# A minibinder against an Acinetobacter DUF4442 protein

The starting design is an 84-residue minibinder that lays two helices against a mostly helical patch of a DUF4442 domain-containing protein from Acinetobacter.

Target sequence: MSQALKIWKSFQKKPGGKYIFSRLLCIKIPYFSSISPLLETLAPDYCEVSMKKHNAVLNHLDTVHAIAICNLAELAAGTMTDASVPKTHSWILKGMQVEYLKKATTDLRAIATPADLNIQWDEITEYQVNVEVLDMAQDIVCHAFITMRVSPKKKKTNKQA

Starting binder: NEYDDMSEDEREERLDRALARLLRKLNEVYPVLRKKAKLRAKKGGKPKGSSPEEGELNAELREKLVPARDAAYDFAVAWYNTPN

Predicted starting complex, target first:
Amino acid sequence: MSQALKIWKSFQKKPGGKYIFSRLLCIKIPYFSSISPLLETLAPDYCEVSMKKHNAVLNHLDTVHAIAICNLAELAAGTMTDASVPKTHSWILKGMQVEYLKKATTDLRAIATPADLNIQWDEITEYQVNVEVLDMAQDIVCHAFITMRVSPKKKKTNKQA
Amino acid sequence: NEYDDMSEDEREERLDRALARLLRKLNEVYPVLRKKAKLRAKKGGKPKGSSPEEGELNAELREKLVPARDAAYDFAVAWYNTPN
Repeated sequence: MSQALKIWKSFQKKPGGKYIFSRLLCIKIPYFSSISPLLETLAPDYCEVSMKKHNAVLNHLDTVHAIAICNLAELAAGTMTDASVPKTHSWILKGMQVEYLKKATTDLRAIATPADLNIQWDEITEYQVNVEVLDMAQDIVCHAFITMRVSPKKKKTNKQA
Repeated sequence: NEYDDMSEDEREERLDRALARLLRKLNEVYPVLRKKAKLRAKKGGKPKGSSPEEGELNAELREKLVPARDAAYDFAVAWYNTPN
């Protein structure tokens, strides 16, 4: 079980536990705090993250900034990837393709799912994630296709701690 | 920082201990919050209590929240310093 998924399971059923986890994740990865995210659901093949529309994430047209939407999408994809990738492998973001389909005028939620459900981790170098970003009307405001580079972890060598 | 000298296994053990401590401190907070919520429901939803009962619950909450906050900070530092 991944570290993040283990920690998430410790909090998800506790009162305010999702909020506590989300704040702790933002301390671990401070850049994500800019969108004030709330992790709603995490599994190896699914992640949902929400954010409120608030002044710090707005563009000059009073809609959620395109880059804040990317931040939300990356958080959902990265968290799901961390829950999916086995301990024998590491991953890093390789690329993101984003299409904006509607102005983002409300609170948002991002839903990440794997592009391919049949993963052989020892046979791949890339792991791909679809993210749909939905508004309060349940319309898709953004679709992201995110590619992670996956590789086996290096074994410890002659270098000490 | 002190984490630079730790092995990956030592960092994971420290993280696990910090998580366990945080969960214990939160479990001490939740009963007080439940009691406060029940007391407010009995008063018909009045916004604040000036009763001795609520004063005692507020004092108990303060006593439990500080250790929980400290445990949360310690956990966050441990998590920050533990690789994925």

The binder's first helix runs past the target's Lys6, Phe11 and Lys14, and its second past the target's Ile7, Leu24 and Lys28. All structures and binding changes here are computed, not measured. Swaps are always in the binder, and target residues are marked as such.

## Helix 1 and the target's Phe11

Leu19 rests on target Ser10 and Phe11, and Leu22 on that same ring. Would you agree that L19H+L22K improves on the starting design? The prediction disagrees: binding is far worse, and no reliable complex emerges. Polar side chains probably make poor cover for an oily ring.

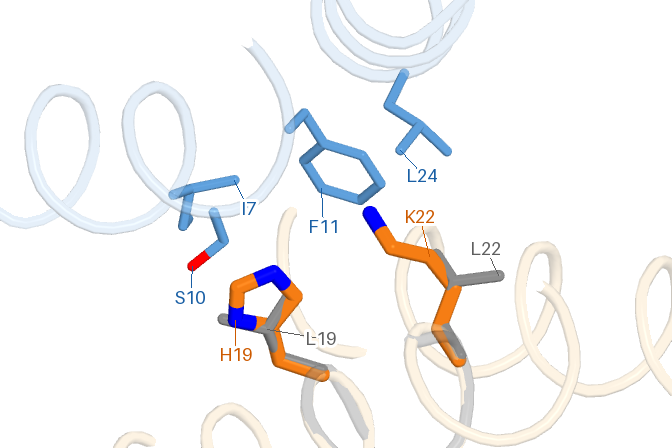
L22K and L19H overlaid on the earlier pose near target Ser10 and Phe11, with old side chains gray, new ones orange and target residues blue. Each close-up shows one of several predicted models, with close polar atoms joined by dashes; a bond that most other predictions lack is treated as absent in the text.

Glu8 grazes target Lys153, while Leu26 touches target Phe11 and Ile20. Does E8S+L26F bind less well? Yes, it is predicted to. Phe26 keeps only target Ile20, and Asn27 loses its hydrogen bond to target Lys14, suggesting that the ring fits awkwardly.

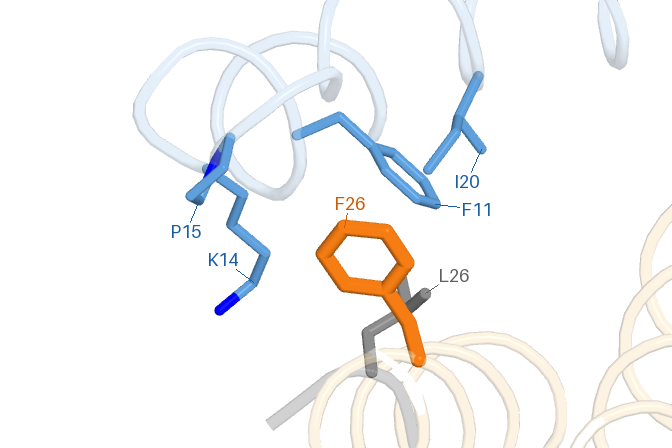
L26F with target Phe11, Lys14 and Ile20.

Leu15 meets target Gln3, Asn27 bonds to target Lys14, and Thr82's backbone bonds to target Lys28. Does L15Y+N27Y+T82H outperform the starting design? No, predicted binding falls sharply, with no dependable pose. Three new rings may crowd the edges.

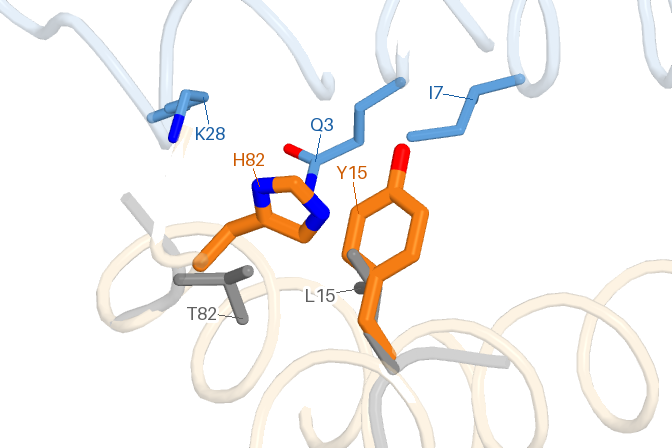
L15Y and T82H overlaid on the earlier pose, near target Gln3 and Lys28.

Leu22 touches only target Phe11, and Pro31 has no lasting contact. Does L22F+P31A hurt binding? No, it is predicted to help, making this the best design so far and the base for what follows. Phe22 spans target Phe11 and Ile20, although Leu19 leaves target Ser10. The wider hydrophobic cover could be responsible, as could removing a proline from a helix.

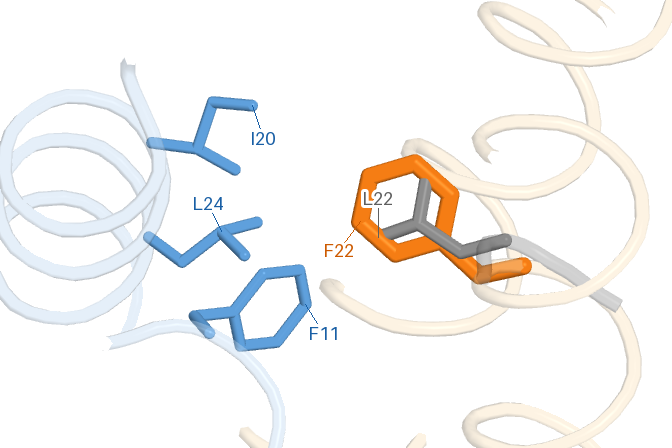
L22F with target Phe11, Ile20 and Leu24.

Glu12 brushes target Lys87, Leu15 meets target Gln3, and Leu19 lies on target Phe11. Does E12Q+L15K+L19F leave binding intact? No, it is severely impaired in the model, which finds no convincing pose. Phe19 may be too bulky, and the added positive charge may suit this lysine-rich target poorly.

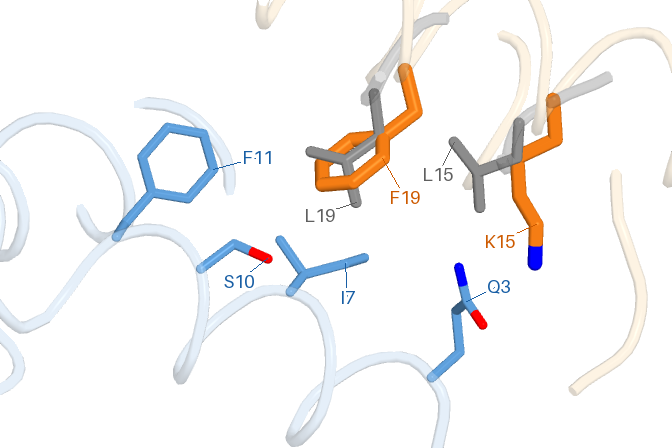
L19F and L15K with target Gln3, Ile7 and Phe11.

## Tyr30 and helix 2

Tyr30 lies against target Lys14 and Pro15, hydrogen bonding to the proline's backbone. Phe75 covers target Ile7 and Leu24, and Glu12 skims target Lys87. Is E12V+Y30F+F75Y a better binder? No, it is predicted to be much worse, with an uncertain pose. Phe30 cannot make that hydrogen bond, and Tyr75 would bring a hydroxyl into oily surroundings.

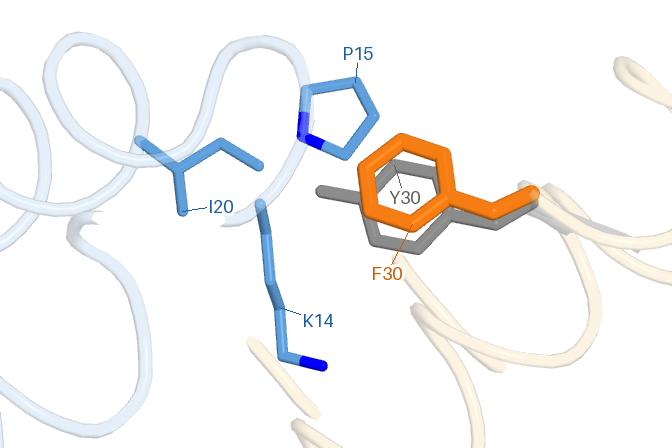
Y30F overlaid on the earlier pose, near target Lys14 and Pro15.

Asp16 forms a salt bridge with target Lys6, Tyr30 holds target Lys14 and Pro15, and Pro83 grazes target Gln3. Does D16E+Y30R+P83T bind less well? Yes, far less well in the prediction, and no clear pose forms. An arginine beside the target's lysine plausibly replaces ring packing with repulsion.

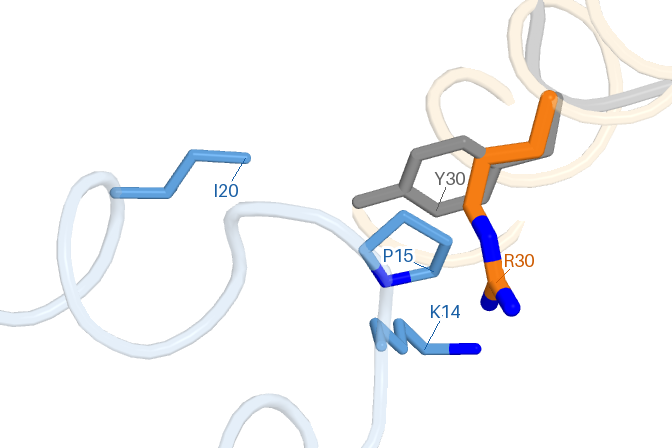
Y30R overlaid on the earlier pose, beside target Lys14 and Pro15.

Ala72 just reaches target Leu24, Phe75 sits on target Ile7 and Leu24, and Tyr80 leans on target Lys28. Does A72L+F75Y+Y80R beat the best design so far? No, it is computed to fall far short, without a trustworthy complex. Arg80 would face another positive charge, though the other swaps may contribute.

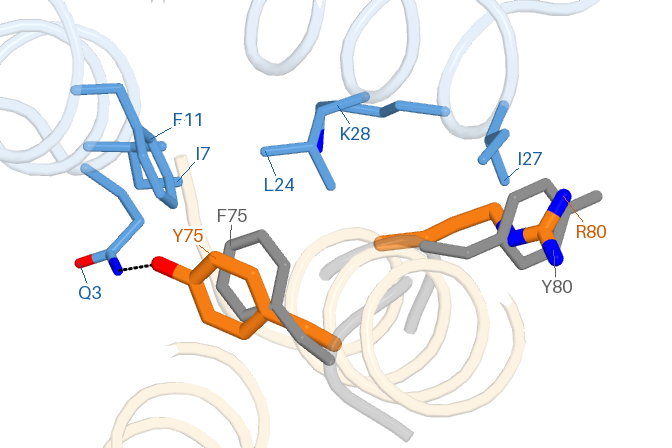
F75Y and Y80R with target Ile7, Leu24 and Lys28.

Leu23 spans target Ser10, Phe11 and Lys14, Asp16 pairs with target Lys6, and Ala72 skims target Leu24. Does D16S+L23M+A72L hurt? Yes, predicted binding weakens. Leu72 now presses on target Leu24, but the salt bridge disappears, Met23 misses target Lys14, and Leu26 leaves target Phe11. Those losses apparently outweigh the new packing.

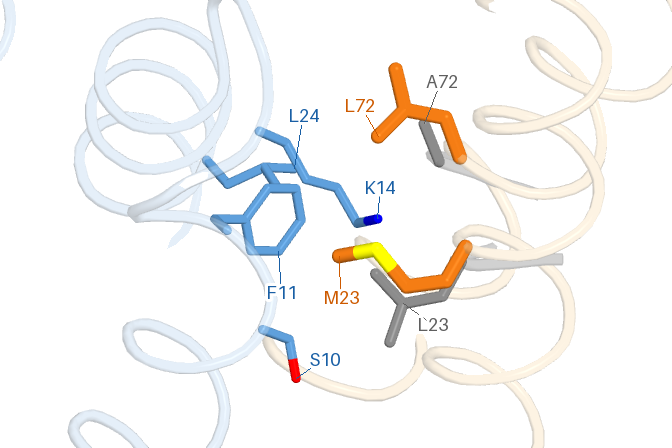
L23M and A72L with target Phe11, Lys14 and Leu24.

## The rim of the interface

Leu15 touches target Gln3, Phe22 target Phe11 and Ile20, and Tyr30 target Lys14 and Pro15. Does L15S+F22M+Y30W leave binding intact? Yes, it is predicted to be essentially unchanged. Ser15 hydrogen bonds to target Gln3, Met22 covers target Phe11 and Leu24, and Trp30 keeps the tyrosine's packing and hydrogen bond. Thr82 gains hydrogen bonds while Leu23, Leu26 and Asn27 lose contacts, so the changes may cancel.

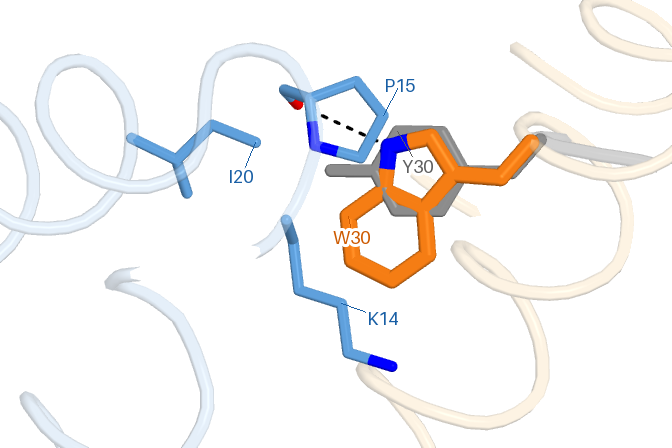
Y30W with target Lys14, Pro15 and Ile20.

Glu12 grazes target Lys87, Asn27 bonds to target Lys14, and Asn84 brushes target Gln3, Asp82 and Lys153. Would you call E12D+N27E+N84Q the better binder? The prediction calls it about equal, so it is not kept. Asp12 forms a salt bridge with target Lys87 and Gln84 bonds to target Trp91, but Glu27 finds no lasting partner. Such peripheral gains may only offset that loss.

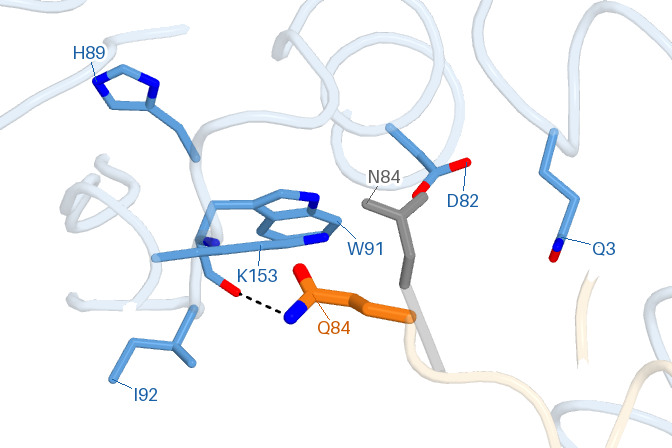
N84Q with target Asp82, Trp91 and Lys153.

## The aromatic side chains

Trp79 nestles among target Ile7, Phe21, Leu24, Leu25 and Lys28, hydrogen bonding to target Gln3 and, through its backbone, Lys28. Tyr80 also touches that lysine. Does W79R+Y80D bind less well? Yes, predicted binding drops steeply and the pose becomes unreliable. Charged side chains are unlikely to replace a large ring in this hydrophobic pocket.

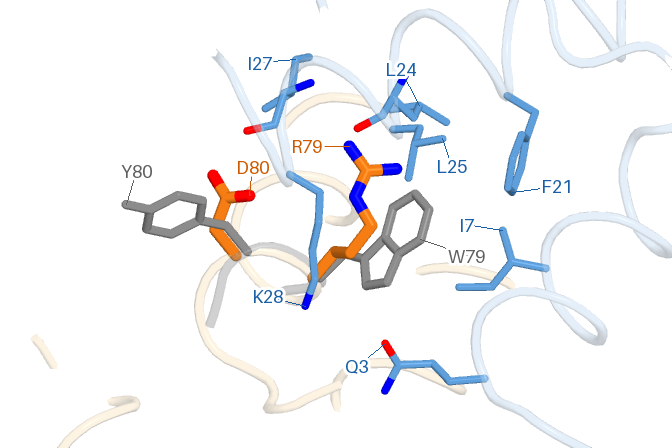
W79R and Y80D overlaid on the earlier pose, near target Phe21, Leu24 and Lys28.

Tyr30 holds target Lys14 and Pro15, and Phe75 covers target Ile7 and Leu24. Does Y30E+F75A outperform the best design so far? No, it underperforms by a wide margin in the model. Glu30 makes a salt bridge with target Lys14 but gives up target Pro15, and Ala75 has no lasting contact. One charge pair seems poor compensation for two rings.

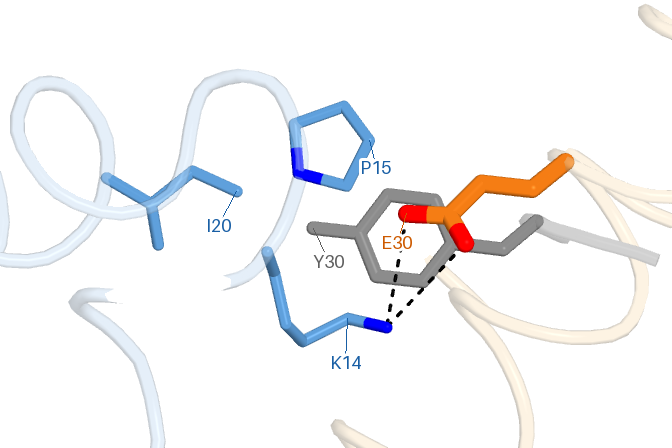
Y30E with target Lys14 and Pro15.

## Along both helices

Leu19 lies on target Phe11, while Ala72 and Pro83 graze target Leu24 and Gln3, respectively. Does L19I+A72V+P83I hurt? Yes, it is predicted to hurt badly. Val72 meets target Leu24, but Ile19 shifts to target Ile7, Ile83 loses touch, and Leu23 and Leu26 each shed a contact. Branching near the backbone may disturb how the helices sit.

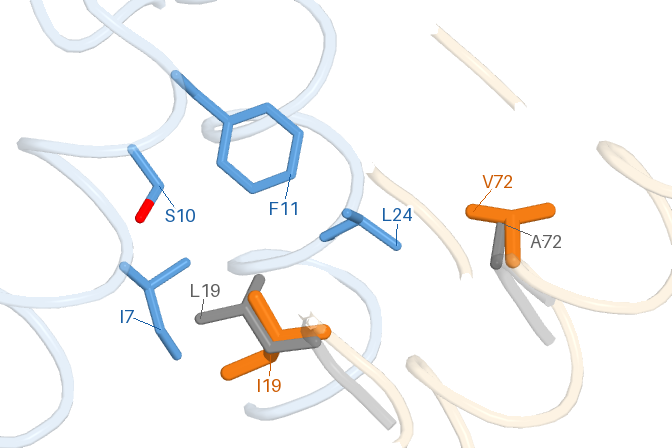
L19I and A72V with target Ile7, Phe11 and Leu24.

Phe22 covers target Phe11 and Ile20, whereas Met6 and Ala41 make no regular contact. Does M6L+F22Y+A41K leave binding intact? Yes, computed binding is about the same. Tyr22 keeps both partners and the other two stay clear of the target, suggesting room for a hydroxyl here.

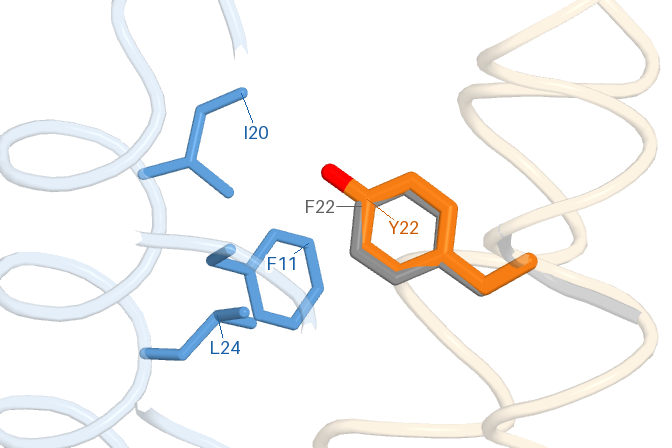
F22Y with target Phe11 and Ile20.

Leu19 touches target Phe11, Phe75 target Ile7 and Leu24, and Thr82's backbone target Lys28. Is L19F+F75Y+T82I an improvement? No, it is predicted to be far worse, with no credible pose. Both L19F and F75Y have appeared in earlier steep declines, but neither is tested alone.

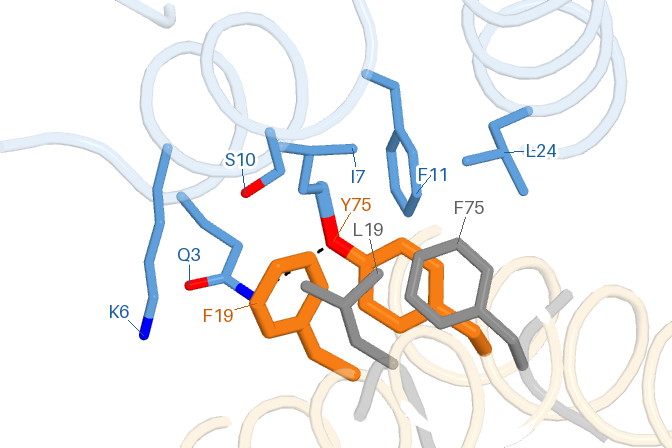
L19F and F75Y with target Ile7, Phe11 and Leu24.

Phe22 spans target Phe11 and Ile20, Asn27 bonds to target Lys14, and Ala76 sits against target Ile27. Does F22I+N27W+A76W bind less well? Yes, dramatically so in the model, which cannot place it reliably. Tryptophan may not fit where alanine already touches the target.

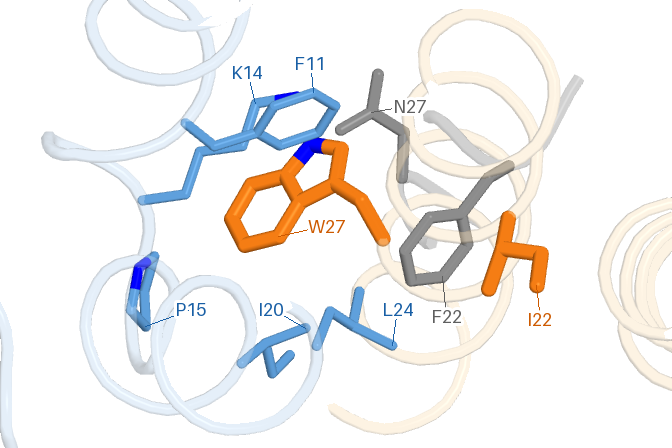
F22I and N27W with target Phe11, Lys14 and Ile20.

Leu15 meets target Gln3, Asn27 bonds to target Lys14, and Tyr73 has no lasting contact. Does L15V+N27D+Y73A outperform the best design so far? Yes, it is predicted to bind better, and it is kept. Val15 still touches target Gln3, Asp27 forms a salt bridge with target Lys14, and Thr82 adds a hydrogen bond to target Lys28, while Trp79 loses its bond to target Gln3. The charge pair is a plausible cause, though not an isolated one.

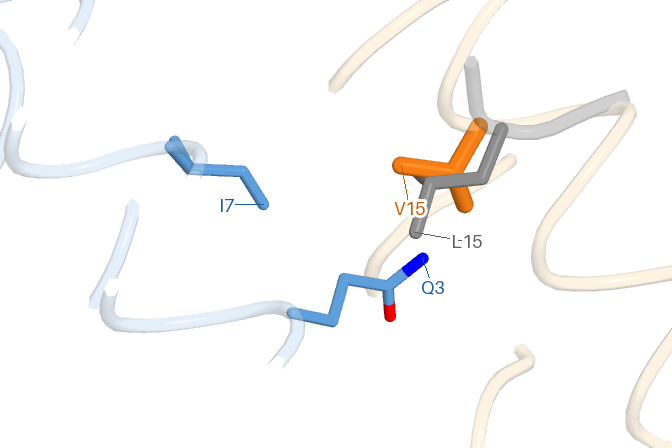
L15V with target Gln3 and Ile7.

## The whole interface

The best design overall carries L15V+L22F+N27D+P31A+Y73A. It is predicted to bind better than the start, with a confidently modelled interface.

Final binder: NEYDDMSEDEREERVDRALARFLRKLDEVYAVLRKKAKLRAKKGGKPKGSSPEEGELNAELREKLVPARDAAADFAVAWYNTPN

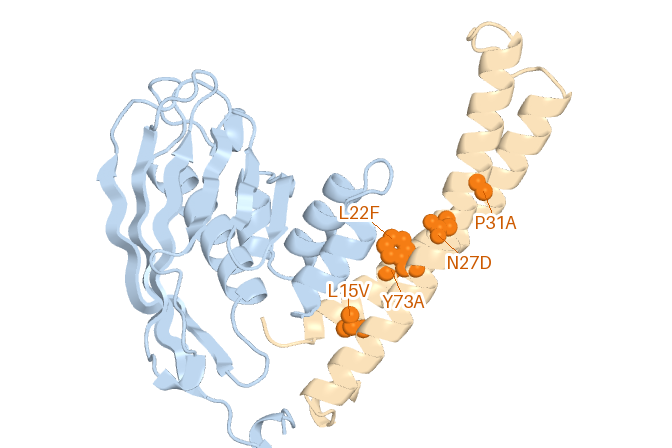
The final complex, with the target pale blue, the binder pale orange and side chains that differ from the start as orange spheres.

The predictions favor a hydrophobic center, though every variant combines swaps, so single-position preferences are inferences. Binder Leu19, Leu23 and Leu26 surround target Phe11 alongside Phe22, where tyrosine or methionine also seems acceptable. Binder Phe75 and Trp79 cover the patch around target Ile7 and Leu24, with a small Ala76 between them. Position 30 suits a ring that can donate a hydrogen bond, tyrosine or tryptophan.

At the edges, the predictions favor acids facing lysines: binder Asp16 with target Lys6, and binder Asp27 with target Lys14, where glutamate makes no lasting contact. Binder Tyr80 and Thr82 hold target Lys28. They disfavor charges in the hydrophobic center, arginine beside the target's lysines, tyrosine at 75, and bulky rings at 19, 27 or 76.